# Mutating a helical minibinder against a Treponema DUF2190 protein

A phenylalanine on a β-strand offers its aromatic ring at this site on the DUF2190 domain-containing protein from Treponema. Isoleucines add further nonpolar surface, among polar strand residues and charged loops. The starting binder, 77 residues long, faced the site mainly with its second and third helices.

Target sequence: MVYEHKLRSTIKTVPVSAVTVPTGHALDKHGIVFVGDRAGIAFDKISDTEVSVNFDTETDFSTTLFDETALPKVGEKIYVAAADGKLTKTSAGNKLVGFYWGKSGNSVIFSLGM

Starting binder: SDELLRAFDDDDNRNLFRNYVHAQDKYLEAVNGPGPDPEKARYYQQMMYSIYRQLKRRLGISPEEFEELVRRFRERQ

The two are predicted to dock like this:
């Protein structure tokens, strides 16, 4: 039998050394970052050595940092490009961010995966 | 003993309060500091709301109880 243990917090404080920051993103500008395989949104450094990262998979995020020519279909996976940090449907050489939910004005809407 | 303070027994809750007070300090600096910065204020206000929403869901508390926990958390630092 499997039972609920507790409601998980999805905002974590992690060592800066544990965070991979893609080109075009930063720890203090709501950047898309990675802790291991997990994509998150970096809030800010809360000390010289620690950063707060939002891993919430139930929130839609928006960004203007995307490749207009390479957007997936709604509900499909979306990646962050290693070369410039733009969101793209292209998986090869790029890290998974989550899922695409369309455009809103000049922004794309996505959610975090996993 | 105060039932409300049991919130601090959970490591995830303590981390959320730590992040909340950080964002609140930055928000207040952006609003009230020299050279007010409304874009930063909006940014940190959104962080505070995200954290508040999680804590309200986890604890089932009123806005007044949340403000009390924030105050108590700052006292414990």
């Amino acid at each position: 039998m499997v039972y609920e243990h507790k409601l998980r917090s999805t905002i974590k404080t992690v060592p800066v050394s544990a965070v991979t920051v893609p080109t075009g993103h930063a720890l203090d500008k709501h950047g898309i970052v990675f802790v291991g395989d997990r994509a998150g949104i970096a809030f800010d450094k809360i000390s010289d050595t620690e950063v707060s990262v939002n891993f919430d998979t139930e929130t839609d995020f928006s960004t203007t940092l995307f490749d207009e020519t390479a957007l997936p279909k709604v509900g499909e996976k979306i990646y962050v490009a290693a070369a410039d940090g733009k969101l793209t449907k292209t998986s090869a050489g790029n890290k998974l961010v989550g899922f695409y939910w369309g455009k809103s004005g000049n922004s794309v809407i996505f959610s975090l995966g996993m | 003993s105060d039932e409300l303070l049991r919130a601090f027994d959970d490591d995830d809750n303590r981390n959320l309060f730590r992040n909340y007070v950080h964002a609140q300090d930055k928000y207040l600096e952006a609003v009230n500091g020299p050279g007010p910065d409304p874009e930063k204020a909006r940014y940190y206000q959104q962080m505070m709301y995200s954290i508040y929403r999680q804590l309200k869901r986890r604890l089932g508390i009123s806005p007044e109880e949340f403000e009390e926990l924030v105050r108590r958390f700052r006292e414990r630092q």

All structures and outcomes here were computed, and none was measured at the bench. Each design was made by mutating the best binder so far, called the template, and was compared with it.

1. p.Asp10Trp was disfavored by the calculation. In the template, this loop aspartate formed a salt bridge with target Lys6. A bulky, neutral indole cannot replace that charge pairing, a plausible cost, although the mutant could not be placed reliably.

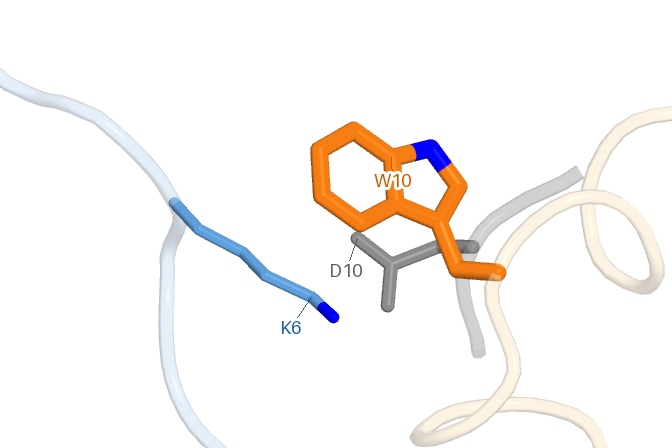
p.Asp10Trp beside target Lys6, with the old side chain gray, the new one orange and target residues blue. In every panel, a dashed line is a polar contact in that particular model; only those that persist from model to model count as bonds in the text.

2. p.Arg18Asn/p.Gln54Tyr lowered the predicted affinity. Binder Arg18, on helix 2, had lain against target Ile46 and paired with Glu50. Binder Gln54, on helix 3, had hydrogen-bonded to target Thr10 and touched Ile11. The new complex was uncertain, and the mutations' effects could not be separated.

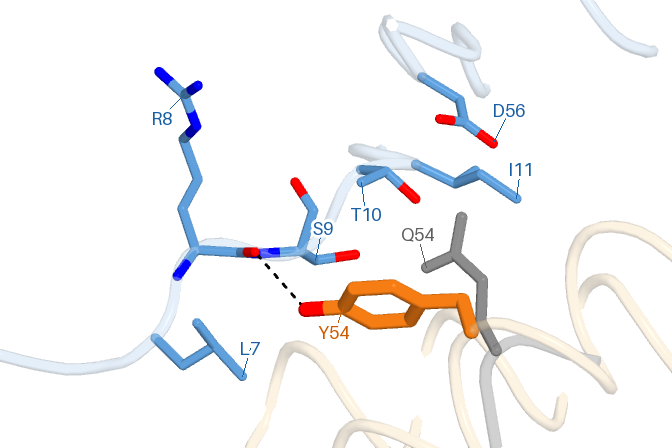
p.Gln54Tyr with target Leu7 through Ile11 and Asp56.

3. p.Arg18Leu was expected to give a weaker binder. No dependable arrangement emerged. Leucine could in principle cover target Ile46 but cannot pair with Glu50, which suggested that arginine's charged tip mattered.

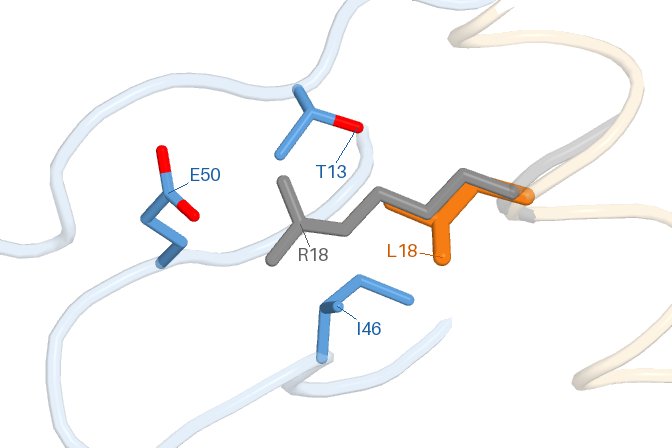
p.Arg18Leu with target Thr13, Ile46 and Glu50.

4. With p.Asn15Thr, the modelled interface deteriorated. The helix 2 asparagine had hydrogen-bonded to target Thr13. Threonine's shorter reach and β-branching may have suited this helical position poorly, but its contacts remained unresolved.

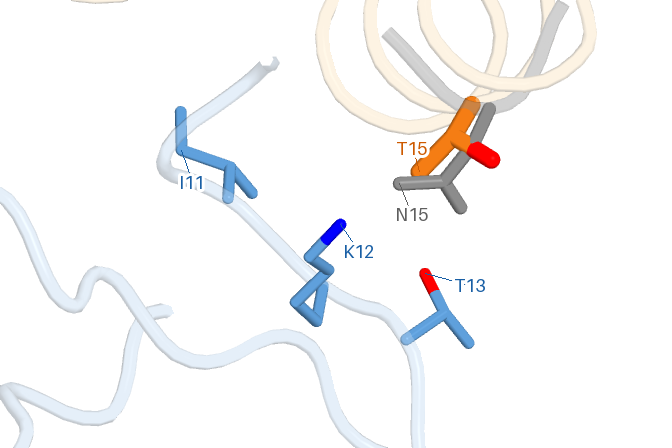
p.Asn15Thr with target Ile11, Lys12 and Thr13.

5. p.Arg57Asn left predicted affinity about the same and was not kept. The helix 3 arginine had formed a salt bridge with target Glu58, which a neutral amide cannot do. That bridge may have contributed little, though the mutant's position on the target was uncertain.

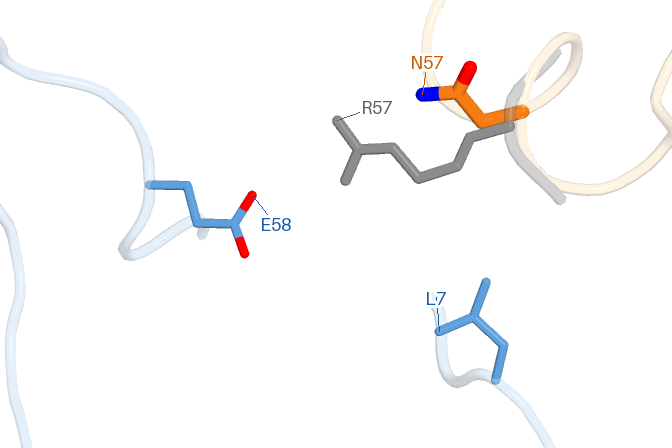
p.Arg57Asn with target Leu7 and Glu58.

6. The calculation was indifferent to p.Leu16Gln, and the template stayed. Leucine on helix 2 had rested against target Ile11, whereas glutamine hydrogen-bonded to that residue's backbone and touched Ser9. Binder Asp12 lost its salt bridges to target Lys6 and Lys12, while binder Asp11 gained bridges to target Lys6 and Arg8. These exchanges apparently balanced.

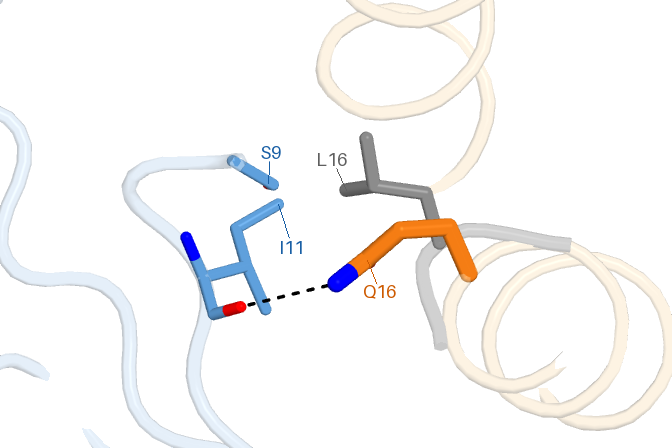
p.Leu16Gln with target Ser9 and Ile11.

7. p.Asn15Asp was favored by the calculation and entered the template. Aspartate preserved the hydrogen bond to the side chain of target Thr13 and also reached its backbone. A carboxylate is a strong acceptor of nearly the same shape as the amide, which probably suited this stretch of strand.

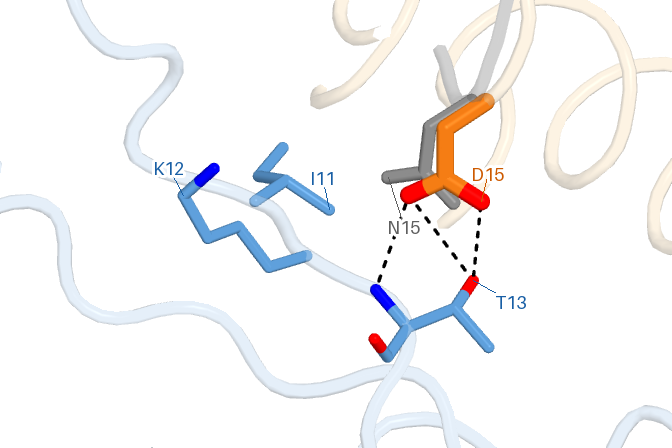
p.Asn15Asp with target Ile11, Lys12 and Thr13.

8. For p.Asp11Arg/p.Gln54Arg, predicted affinity was lower. Binder Asp11, on helix 2, had only grazed target Lys6, while binder Gln54 had hydrogen-bonded to target Thr10 and lain against Ser9 and Ile11. The new contacts could not be trusted, but added positive charge near the target's basic loop may have been unwelcome.

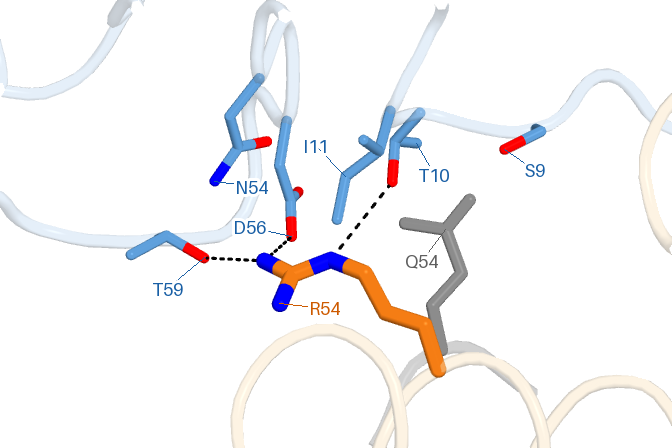
p.Gln54Arg with target Ser9, Thr10, Ile11, Asn54, Asp56 and Thr59.

9. p.Arg18Leu/p.Met47Leu was expected to be a far weaker binder. It removed the arginine paired with target Glu50 and the helix 3 methionine lying against target Phe43, and no convincing complex resulted. The arginine mutation alone had cost less on an earlier template, hinting that the methionine also mattered.

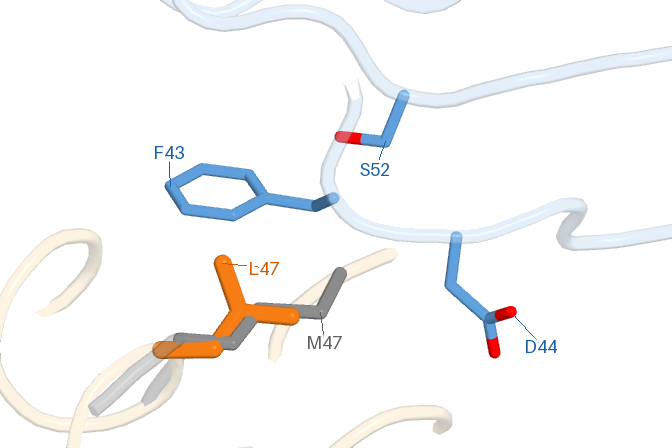
p.Met47Leu laid onto the template's pose, with target Phe43, Asp44 and Ser52.

10. p.Gln54Arg alone made no appreciable difference to predicted affinity and was set aside. Arginine gave up target Ser9 and the Thr10 backbone, kept the Thr10 side chain and Ile11, and added a salt bridge to Asp56 and a hydrogen bond to Thr59. This even trade implicated p.Asp11Arg, alone or in combination, in the outcome of design 8.

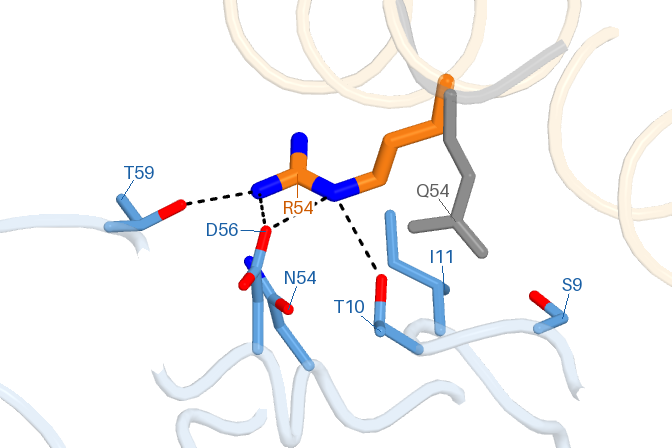
p.Gln54Arg as a single mutation, with target Ser9 through Ile11, Asp56 and Thr59.

11. With p.Tyr43Asp, the modelled interface improved greatly, and this design became the template. The helix 3 tyrosine had hydrogen-bonded to the backbone of target Asp28, His30 and Phe43 and leaned on Lys29 and His30. Aspartate retained only contact with target His30, while binder His22 gained a hydrogen bond to the backbone of target Lys45. The contacts did not explain so large a gain; perhaps a small, acidic residue fitted more easily near target Lys29 and His30.

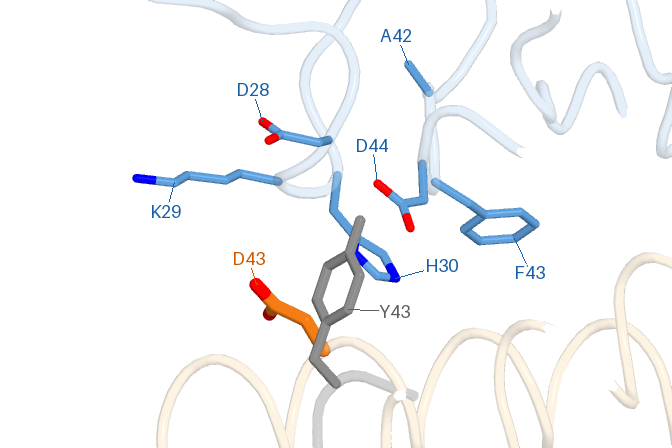
p.Tyr43Asp with target Asp28 through His30 and Ala42 through Asp44.

12. The calculation disfavored p.Leu16Trp. Leucine had touched target Ser9 and Ile11; tryptophan covered Thr10 and Ile11 and hydrogen-bonded to Ser9 and the Ile11 backbone. Binder Arg53 gained polar contacts, but binder Gln54 lost its bonds to the backbone of target Thr10 and Ile11. The large ring may have disturbed the glutamine's fit.

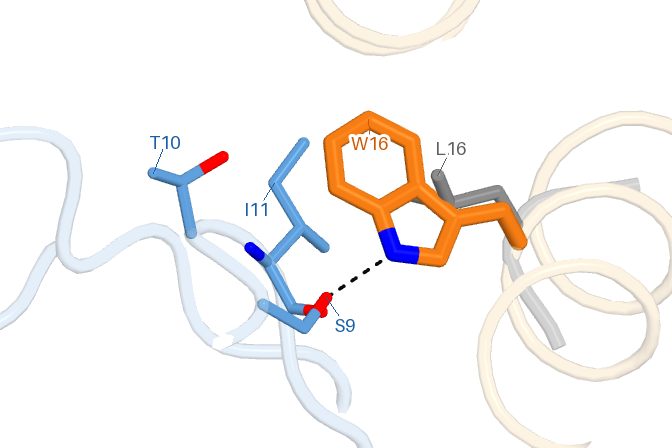
p.Leu16Trp with target Ser9, Thr10 and Ile11.

13. p.Asn19Gln/p.Arg57Lys raised the predicted affinity, and both mutations were carried forward. Binder Asn19, on helix 2, had hydrogen-bonded to target Thr13 and Ser52 and touched Ile46. The longer glutamine bonded to Ser52 and the Ile11 backbone, nestling among target Ile11, Thr13 and Ile46, while binder Arg18 picked up a bond to target Thr13. At binder position 57, the salt bridge moved from target Asp56, its partner in this template, to Glu58. Glutamine's reach was a plausible cause, but neither mutation was tested alone.

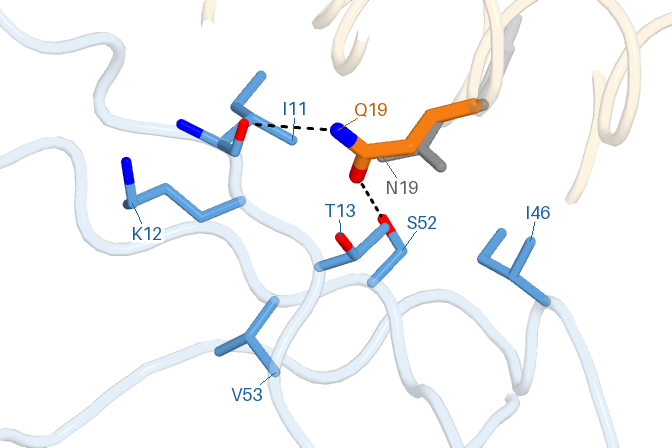
p.Asn19Gln with target Ile11 through Thr13, Ile46, Ser52 and Val53.

14. With p.Met47Leu/p.Gln54Asn, the modelled interface deteriorated sharply. Leucine still met target Phe43, but the shorter asparagine kept only the side-chain bond to target Thr10, losing its backbone along with Ser9 and Ile11. Binder Arg18 and Gln19 also lost contact with target Thr13. Reduced reach at either mutated position could have unsettled the interface.

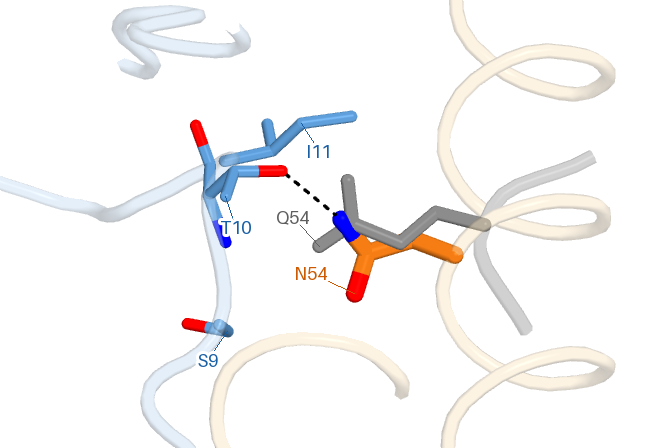
p.Gln54Asn with target Ser9, Thr10 and Ile11.

15. p.Asp43Phe/p.Met47Phe gave a much lower predicted affinity. The ring at binder position 43 still touched target His30, but the backbone hydrogen bond present in this template disappeared. The ring at position 47 met target Phe43 and Ser52, while binder Gln19 lost its close fit with target Thr13 and Ile46. Bulk at either position may have displaced helix 2.

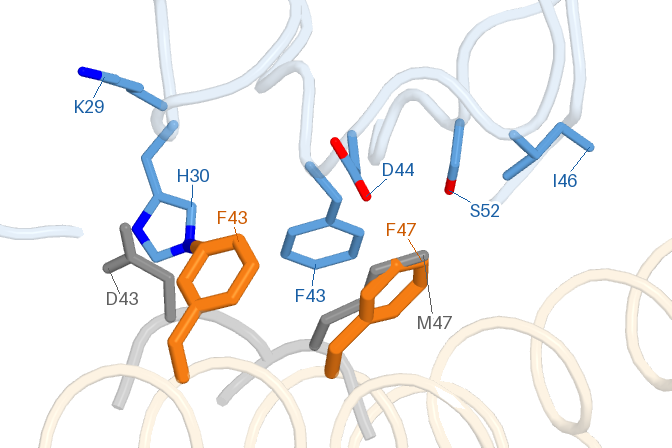
p.Asp43Phe/p.Met47Phe with target Lys29, His30, Phe43, Asp44, Ile46 and Ser52.

16. p.His22Tyr was expected to bind about as well as the template and was not adopted. Like histidine at this helix 2 position, tyrosine hydrogen-bonded to target Asp44 and the Lys45 backbone and rested against Ile46. Either polar ring seemed adequate.

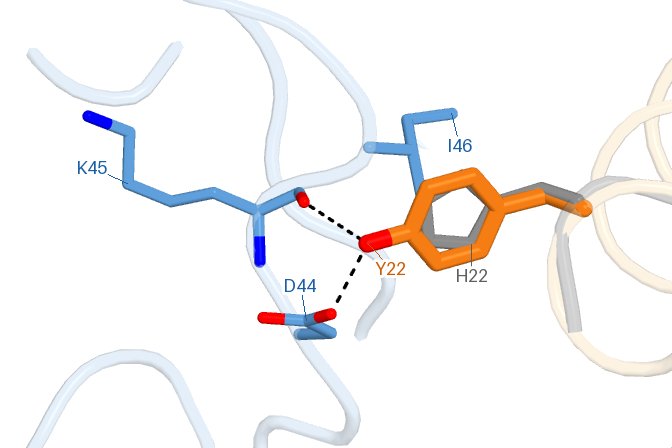
p.His22Tyr with target Asp44, Lys45 and Ile46.

17. After p.Ser50Ala, predicted affinity was essentially unchanged, so serine stayed. Both small side chains on helix 3 sat against target Phe43, suggesting that the hydroxyl was dispensable.

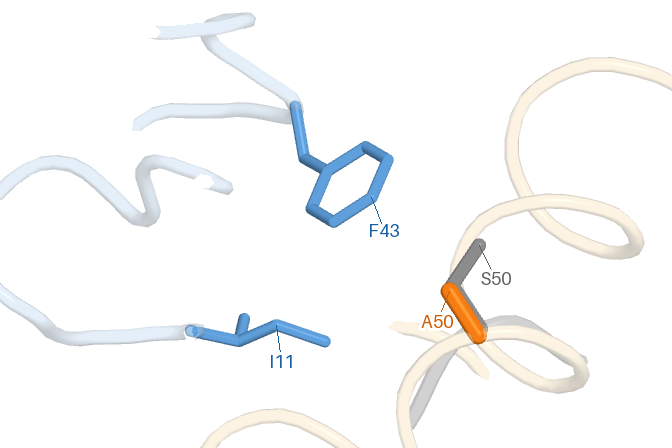
p.Ser50Ala with target Ile11 and Phe43.

The best overall was design 13, carrying p.Asn15Asp/p.Asn19Gln/p.Tyr43Asp/p.Arg57Lys. The calculation strongly favored it over the starting binder and modelled its interface with confidence.

Final binder: SDELLRAFDDDDNRDLFRQYVHAQDKYLEAVNGPGPDPEKARDYQQMMYSIYRQLKKRLGISPEEFEELVRRFRERQ

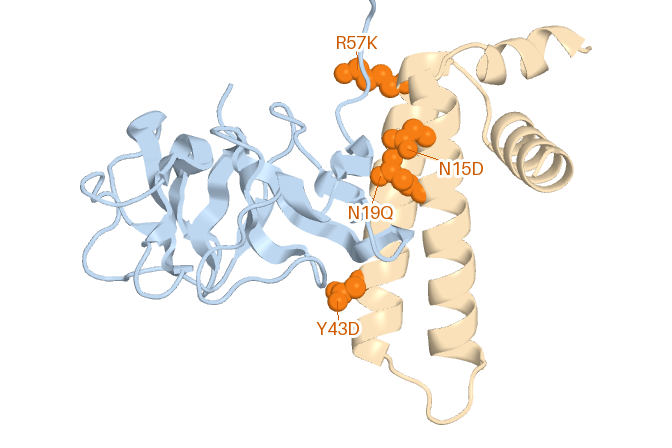
The whole final complex, with the target pale blue, the binder pale orange and side chains that differ from the start as orange spheres.

The predictions favored a binder that hydrogen-bonded to the target backbone from Leu7 to Thr13 while covering target Ile11, Phe43 and Ile46. On binder helix 2, that meant aspartate at 15, a medium-sized residue at 16, arginine at 18 facing target Glu50, and a polar ring at 22. Glutamine at 19 was favored together with lysine at 57. On helix 3, the preferred combination was a small, acidic residue at 43, methionine at 47 and a small residue at 50 against target Phe43, and a long polar side chain at 54 reaching target Thr10. Acidic residues at binder positions 10 to 12 complemented target Lys6 and Lys12.

The predictions argued against tryptophan at binder position 10 or 16, threonine at 15 and leucine at 18. On evidence from paired mutations only, they also cautioned against arginine at 11, phenylalanine at 43, leucine or phenylalanine at 47, and asparagine or tyrosine at 54.